The target was a PhoU domain-containing protein from Petrotogaceae.

Target sequence: MFKKENVSQINSISLNRLTRYLNNVLRMGRIVQEMYYKFEDAYIERNDKLSKEIINQDDRLDFIEASLNYESVILLSSGNYTGIYLKACFMSSKLVQIFENMGDICEKNAKLIIEILKTPSAVNATNFEDSLELTKENLSNVLSLLSDLINIKATKLMTDQVKESFFEKAKKSCILNEEVKGLIDAYKSYLYKAKESIKSASLHIEVLNNLTDFSDFITNISENIIWALTGEFYKCRNNGLELFYFLGEENQ

Starting minibinder sequence: MEQLIEIFKELEKLLSLEATGEMITNALFSVMENEKPKNIDDFWRKVRRKAREMLLKYFPEFYDEF

Structure prediction before any mutation:
């Protein structure tokens, strides 16, 4: 099923530069992961101090993004990357944007939690804990997938077994995302029936909607990693990973 | 973002574009990962300090530039 892809040649200096850059992209992802952990704890434990920490981290994440974007330009202008290495460069610049967007979501939810804590509410955020834990698991899964790509030797990237291993983790990301969305739909139904003010219910619904967006960004990360590995566009659909590119390419 | 541009311009005078970018990125991550700045001014003070430490450690010929 998967197309065979030749491993491109790369000198050790260019490979070291790419690997260093990709590891810095992974480091940005781990900062987002830390922000997500703080968001979960702030929401469950009603702790606005953690919310304020997230807001401060998000402001600084913009500087990381700017620095990594600058480095990507230098990397591409000074290296002669082809094949999978060129796709990895392009993928990683997209991941930087995705991680910044995910940090923004954590900031939005941190601000909403501050408002929730000022608003009388009978709703306990522990009711939503399963969606929060599944999203946490999915984020760990996709960062592990990125780490696997960074550490894989070039010759192994061409085997079907390696590609199937990556596809299994990416498919897991799709399944977890669909499960999160199903839970959030149920939570919204719960909130419509709860004796909450319109203001309180809308704040919780907004947090949950932002969580859906965060979970969708996680699947986008996995889709981009699969694209870098295979050159083929896959999308999370129907609890699975479906090929999306056109088959109309001319054969050589 | 003004502070980031100023640090970049200062380092660019002394280093290649690649070395400048790498040093700024490492200083940003070091502060984000290992320190708890109180506010944005404290954040930039810590970033500038880290950049100076790395510059003098890896490029000691620039000792008199600081």
């Amino acid at each position: 099923m998967f197309k065979k892809e030749n491993v491109s040649q790369i000198n050790s200096i260019s490979l070291n530069r790419l690997t260093r850059y990709l590891n810095n992209v992974l480091r940005m992802g781990r900062i987002v992961q830390e922000m997500y952990y703080k968001f979960e704890d702030a929401y469950i434990e009603r702790n606005d101090k953690l919310s304020k920490e997230i807001i401060n981290q998000d402001d600084r994440l913009d500087f990381i993004e700017a620095s990594l974007n600058y480095e990507s330009v230098i990397l591409l202008s000074s290296g002669n990357y082809t094949g999978i290495y060129l796709k990895a460069c392009f993928m990683s610049s997209k991941l930087v944007q995705i991680f910044e967007n995910m940090g923004d979501i954590c900031e939005k939810n941190a601000k909403l939690i501050i408002e929730i804590l000022k608003t009388p509410s009978a709703v306990n955020a522990t009711n939503f804990e399963d969606s929060l834990e599944l999203t946490k698991e999915n984020l760990s899964n996709v960062l592990s997938l990125l780490s696997d790509l960074i550490n894989i030797k070039a010759t192994k990237l061409m085997t079907d077994q390696v590609k199937e291993s990556f596809f299994e983790k990416a498919k897991k990301s799709c399944i977890l995302n669909e499960e999160v969305k199903g839970l959030i739909d149920a939570y919204k139904s719960y909130l419509y029936k709860a004796k909450e003010s319109i203001k309180s219910a809308s704040l919780h619904i907004e947090v949950l909607n932002n969580l859906t967006d965060f979970s969708d960004f996680i699947t986008n990360i996995s889709e981009n990693i699969i694209w870098a590995l295979t050159g083929e566009f896959y999308k999370c659909r129907n609890n699975g990973l479906e090929l999306f590119y056109f088959l109309g390419e001319e054969n050589q | 973002m003004e502070q980031l541009i100023e640090i970049f311009k200062e380092l660019e005078k002394l280093l290649s574009l690649e070395a400048t970018g790498e040093m700024i990125t490492n200083a940003l991550f070091s502060v984000m990962e290992n320190e708890k700045p109180k506010n944005i001014d404290d954040f930039w003070r810590k970033v500038r300090r880290k950049a100076r430490e790395m510059l003098l450690k890896y490029f000691p010929e620039f000792y008199d530039e600081f």

However plausible they seem, all structures and binding effects described here were computed, not measured.

The first design made the edit Glu18Ile in the starting sequence, which served as the template, the best design so far. In binder helix 2, Glu18 had formed a salt bridge with target Arg17 and rested against target Ile74. The design came out behind in the prediction. It had no reliable pose, but isoleucine cannot pair with arginine, so the lost charge was a likely cause.

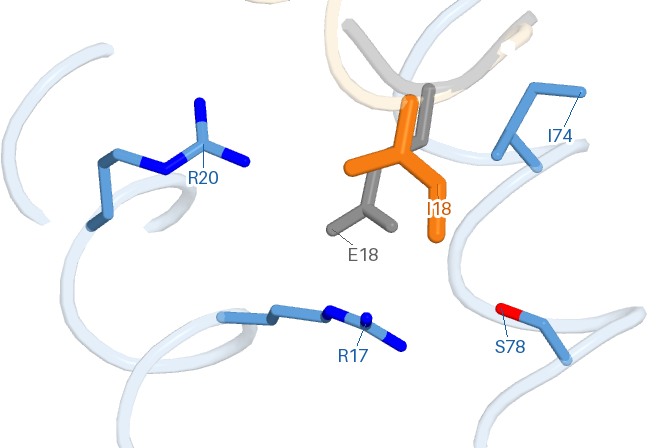
Glu18Ile, with the old side chain in gray, the new one in orange, and target Arg17, Arg20, Ile74 and Ser78 in blue. Each close-up shows one of several predicted models, with close polar atoms joined by dashes; some don't hold up in repeat predictions, and the text doesn't count them.

The next design combined Glu22Tyr, Leu28Val and Ile40Asn. Glu22 had made a salt bridge to target Arg20, Leu28 had touched target Phe63 and Ile64, and Ile40, in helix 3, had also met Phe63. The prediction put it far behind the template. Its placement was uncertain, and the loss of either a charge pair or nonpolar surface could have been responsible.

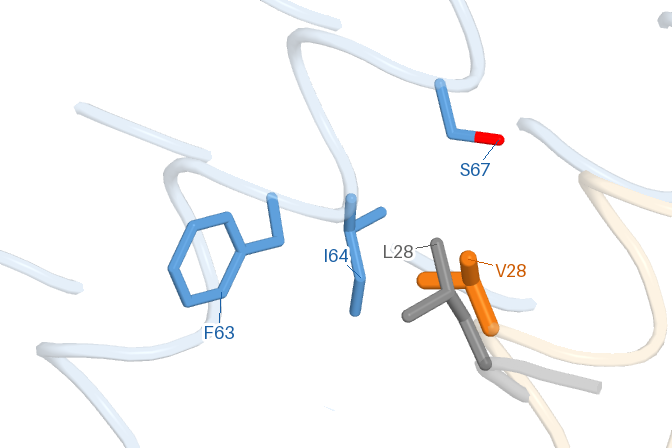
Leu28Val beside target Phe63, Ile64 and Ser67.

Phe8Ile, Glu18Ala and Glu22Lys came together. Phe8, in helix 1, had leaned on target Tyr70, while the two glutamates had paired with target Arg17 and Arg20. This combination came out far behind in the prediction, without a dependable pose. Removing both acids and putting a positive charge near the arginines probably hurt, though no edit was isolated.

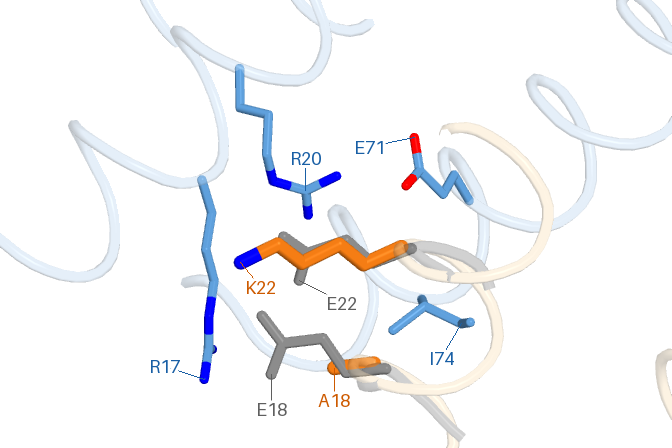
Glu22Lys and Glu18Ala with target Arg17, Arg20, Glu71 and Ile74.

Leu4Phe changed a helix 1 residue that had only grazed target Phe63 and Ala66. It came out about level in the prediction and was not kept. The new ring lay against target Ala66 and Ser67, and binder Pro37 gained a backbone hydrogen bond to target Arg60. Binder Met1 and Glu18, however, lost touch with target Ala66 and Ile74, respectively, so gains and losses may have cancelled.

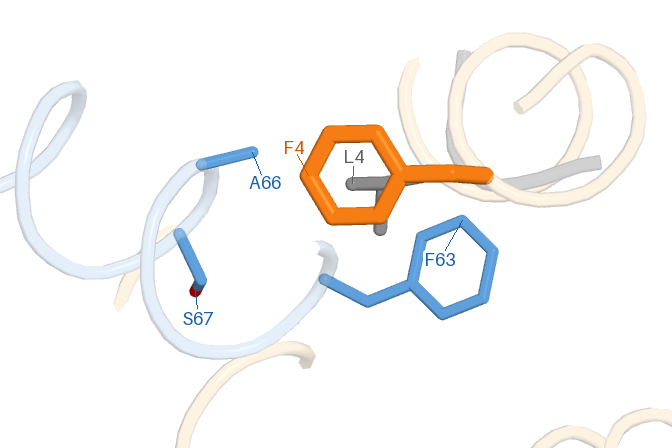
Leu4Phe near target Phe63, Ala66 and Ser67.

Phe29Gln replaced a helix 2 ring that had sat among target Asn24, Arg27, Met28, Ile31, Ile64 and Leu68. In the prediction, the design fell far behind. No trustworthy pose emerged, but this largely nonpolar patch would probably repay little of the cost of stripping water from an amide.

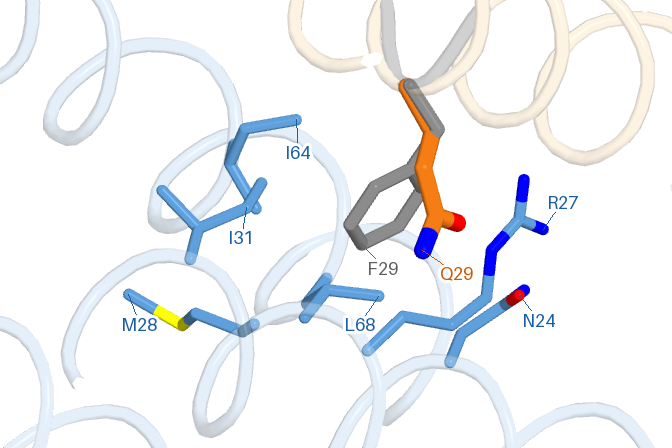
Phe29Gln laid onto the template's pose, with target Asn24, Arg27, Met28, Ile31, Ile64 and Leu68.

Leu28Ile altered the helix 2 side chain lying against target Phe63 and Ile64. It came out behind in the prediction, and its contacts could not be read with confidence. The two residues are equal in size, which suggested that shape mattered: isoleucine branches closer to the backbone and may have fitted less well.

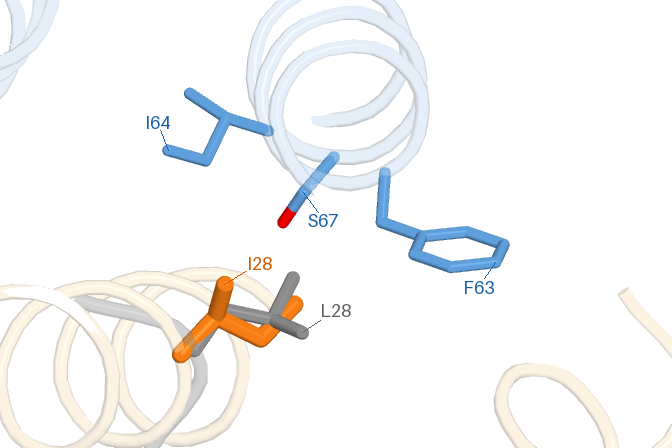
Leu28Ile with target Phe63, Ile64 and Ser67.

Thr25Asn changed a helix 2 residue that had hydrogen-bonded to target Ser67 and Glu71. The prediction placed this design far behind and gave it no settled pose. Asparagine can also form hydrogen bonds, but its polar atoms sit farther out and probably could not reproduce the geometry of the threonine hydroxyl.

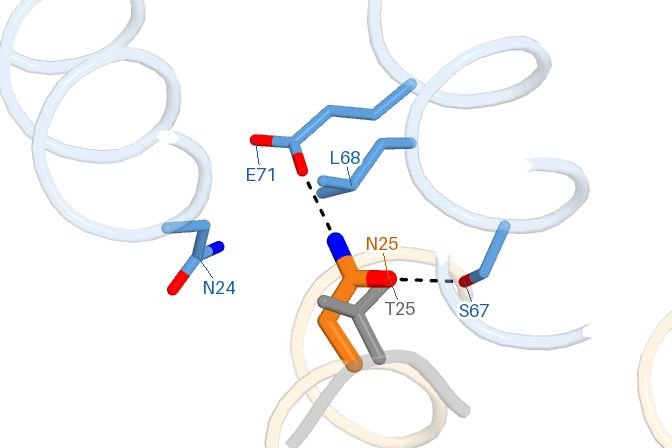
Thr25Asn among target Asn24, Ser67, Leu68 and Glu71.

Another design joined Leu28Phe, Phe29Leu and Ile40Val. Leu28 and Ile40 had both touched target Phe63, and Phe29 had occupied the patch around target Met28 and Ile64. Together the edits came out far behind in the prediction, leaving the pose unclear. All three positions stayed hydrophobic, so a poorer fit seemed likely, but the blame could not be assigned to one edit.

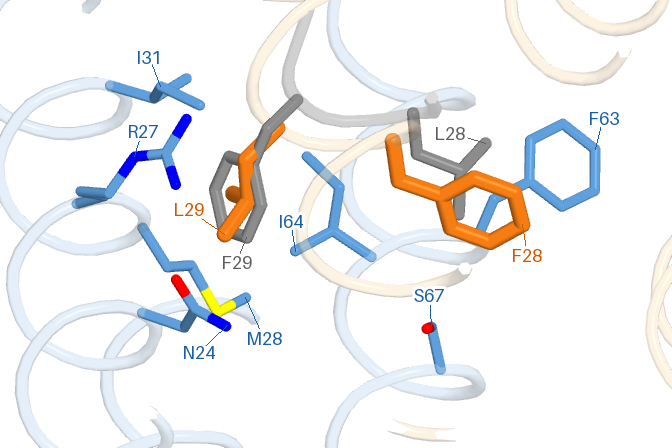
Phe29Leu and Leu28Phe with target Asn24, Arg27, Met28, Ile31, Phe63, Ile64 and Ser67.

Met1Phe, Thr25Gln and Lys38Glu followed. Met1 had touched target Phe63 and Ala66, Thr25 had bonded to target Ser67 and Glu71, and the loop residue Lys38 had lacked a consistent partner. This design ended up behind in the prediction, with no reliable placement. A second amide failing to stand in for threonine would fit the Thr25Asn result, although the other edits may have contributed.

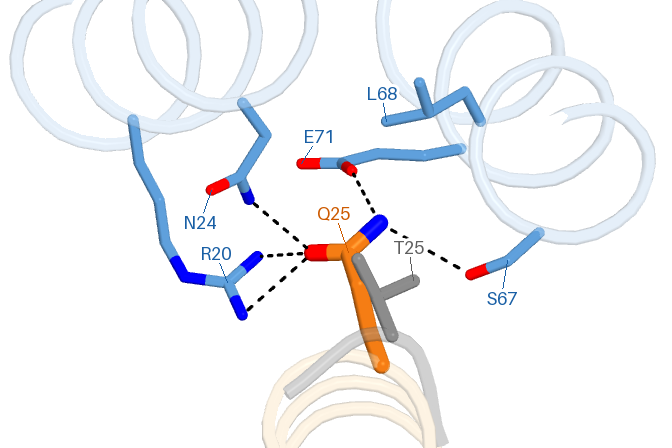
Thr25Gln near target Arg20, Asn24, Ser67, Leu68 and Glu71.

Met32Lys replaced a helix 2 residue nestled against target Ile31, Arg60 and Ile64. It came out far behind the template in the prediction. The pose was uncertain, but a positive charge between two isoleucines and beside an arginine would plausibly be both poorly solvated and repelled.

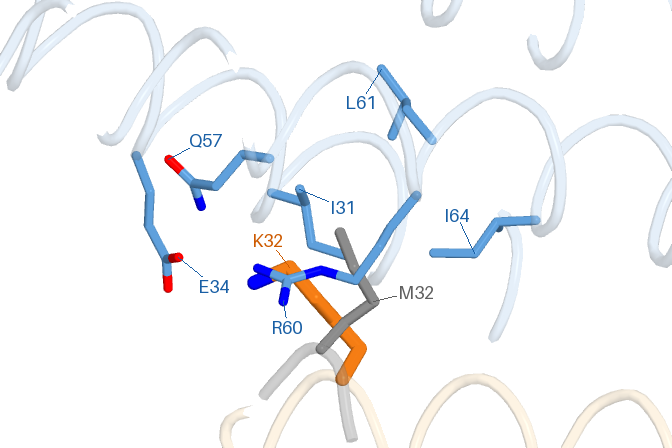
Met32Lys with target Ile31, Glu34, Gln57, Arg60, Leu61 and Ile64.

Phe29Leu was then made alone, at the position that had contacted target Asn24, Arg27, Met28, Ile31, Ile64 and Leu68. The design came out far ahead in the prediction and became the template. Leucine kept only Asn24, Arg27 and Ile64 of those partners. Nearby, binder Thr25 traded its packing against target Glu71 for contact with target Asn24 and a backbone hydrogen bond to target Ser67. Binder Leu17 lost its backbone hydrogen bond to target Tyr70, and binder Glu22 came near the like charge of Glu71. The smaller nonpolar side chain may have let helix 2 seat more comfortably. The result also pointed to Leu28Phe, Ile40Val or their interplay with Leu29 as the trouble in the earlier combination.

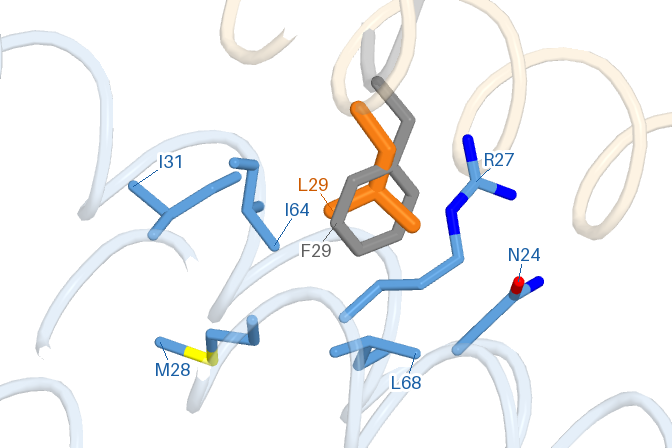
Phe29Leu among target Asn24, Arg27, Met28, Ile31, Ile64 and Leu68.

On this template came Lys36Glu, Asn39Asp and Trp44Phe. The loop residues Lys36 and Asn39 had just brushed target Glu53 and Arg60, respectively, while Trp44, in helix 3, had pressed on target Phe63. The prediction put the design ahead, and all three edits entered the template. Phe44 still met Phe63, Asp39 still only brushed Arg60, and binder Pro37 gained a backbone hydrogen bond to that arginine. Glu36 sat near the like-charged Glu53, which would ordinarily be unfavorable. A better-seated loop or the smaller ring might have helped, but no edit could be credited individually.

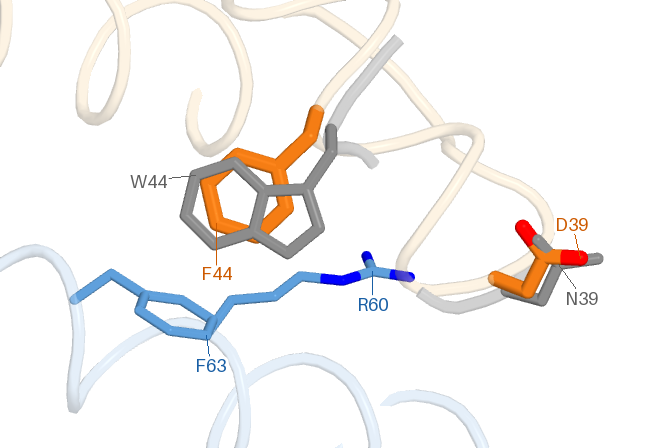
Trp44Phe and Asn39Asp with target Arg60 and Phe63.

Leu28Ala changed the side chain that had contacted target Phe63 and Ile64. This design landed far behind in the prediction. Alanine still reached Phe63 but not Ile64. Among other shifts, binder Ile24 gained contact with Phe63 as binder Met1 lost it, and binder Thr25 lost its backbone hydrogen bond to target Ser67. The interface seemed to rearrange around a gap that the new contacts could not make up for.

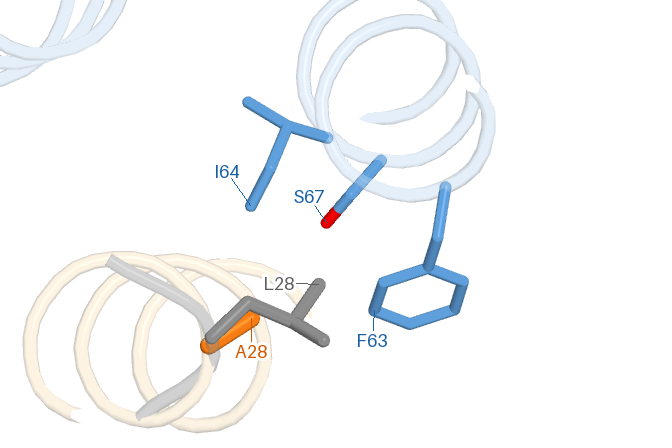
Leu28Ala beside target Phe63, Ile64 and Ser67.

Leu15Lys altered a binder loop residue that had made no lasting contact with the target. It came out far behind in the prediction. Lysine found no steady partner either, while binder Glu33 lost contact with target Ile31 and binder Glu22 was no longer close to target Glu71. These changes did not explain so large a drop; Leu15 may have supported the binder's own fold.

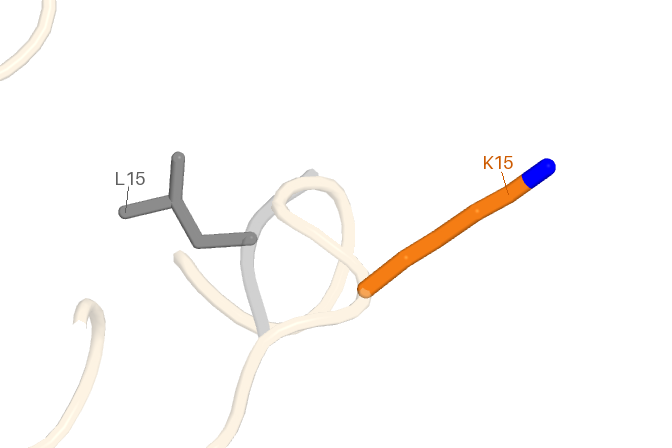
Leu15Lys, with the old binder laid onto the new pose and no target residue close enough to draw.

Met23Ile, Pro37Ile and Phe44Trp were tried together. Met23, in helix 2, had lacked a regular target partner, Pro37 had met target Arg60 through packing and a backbone hydrogen bond, and Phe44 had touched target Phe63. The design came out behind in the prediction. Ile37 still touched Arg60 but lost the hydrogen bond, Trp44 stayed on Phe63, and binder Leu17 gained contact with target Ile74. A loop less constrained without proline, or the return of the larger ring, could have been the cause.

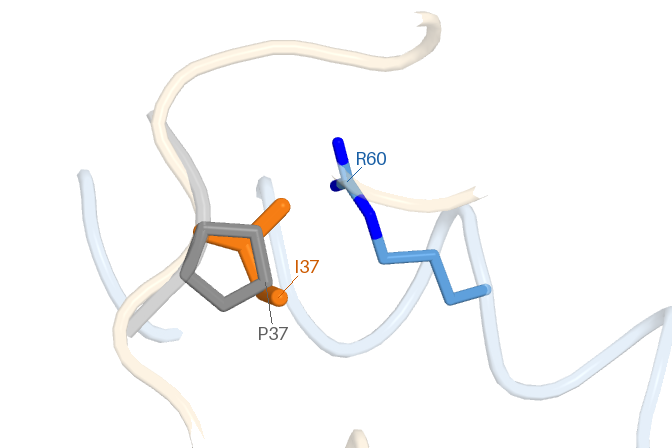
Pro37Ile next to target Arg60.

Ile24Val changed a helix 2 residue that had only skimmed target Ser67. The prediction left it about level, and the template stayed as it was. Valine skimmed Ser67 in the same way, and binder Glu22 was no longer near target Glu71. The missing methyl group apparently mattered little at so marginal a contact.

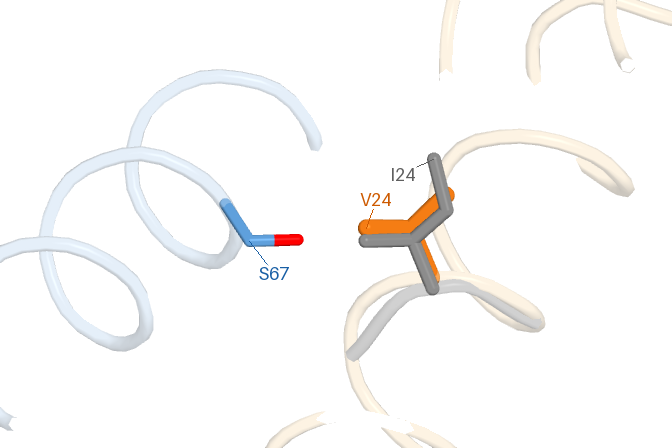
Ile24Val next to target Ser67.

The best design overall carried Phe29Leu, Lys36Glu, Asn39Asp and Trp44Phe. It came out far ahead of the start in the prediction, with a confidently modelled interface.

Final sequence: MEQLIEIFKELEKLLSLEATGEMITNALLSVMENEEPKDIDDFFRKVRRKAREMLLKYFPEFYDEF

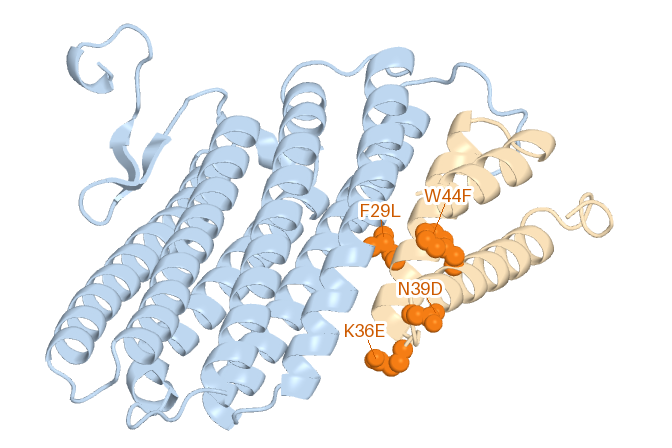
The whole final complex, with the target in pale blue, the binder in pale orange and side chains that differ from the start as orange spheres.

Against this target, the predictions favored a nonpolar center on binder helix 2: leucine at 28 against target Phe63 and Ile64, leucine rather than phenylalanine at 29, and methionine at 32 by target Ile31. They also favored threonine at 25 for target Ser67 and Glu71, and glutamate at 18 for target Arg17. Binder Glu22 and Glu33 paired with target Arg20 and Arg27, though the former was changed only in combinations and the latter never. Binder Ile40, Phe43 and Phe44 gathered around target Phe63, and binder Pro37 held target Arg60, with their separate contributions untested. The predictions argued against amides at 25, glutamine at 29, lysine at 32, a smaller or differently branched residue at 28, and lysine at 15, even though that position made no steady contact with the target.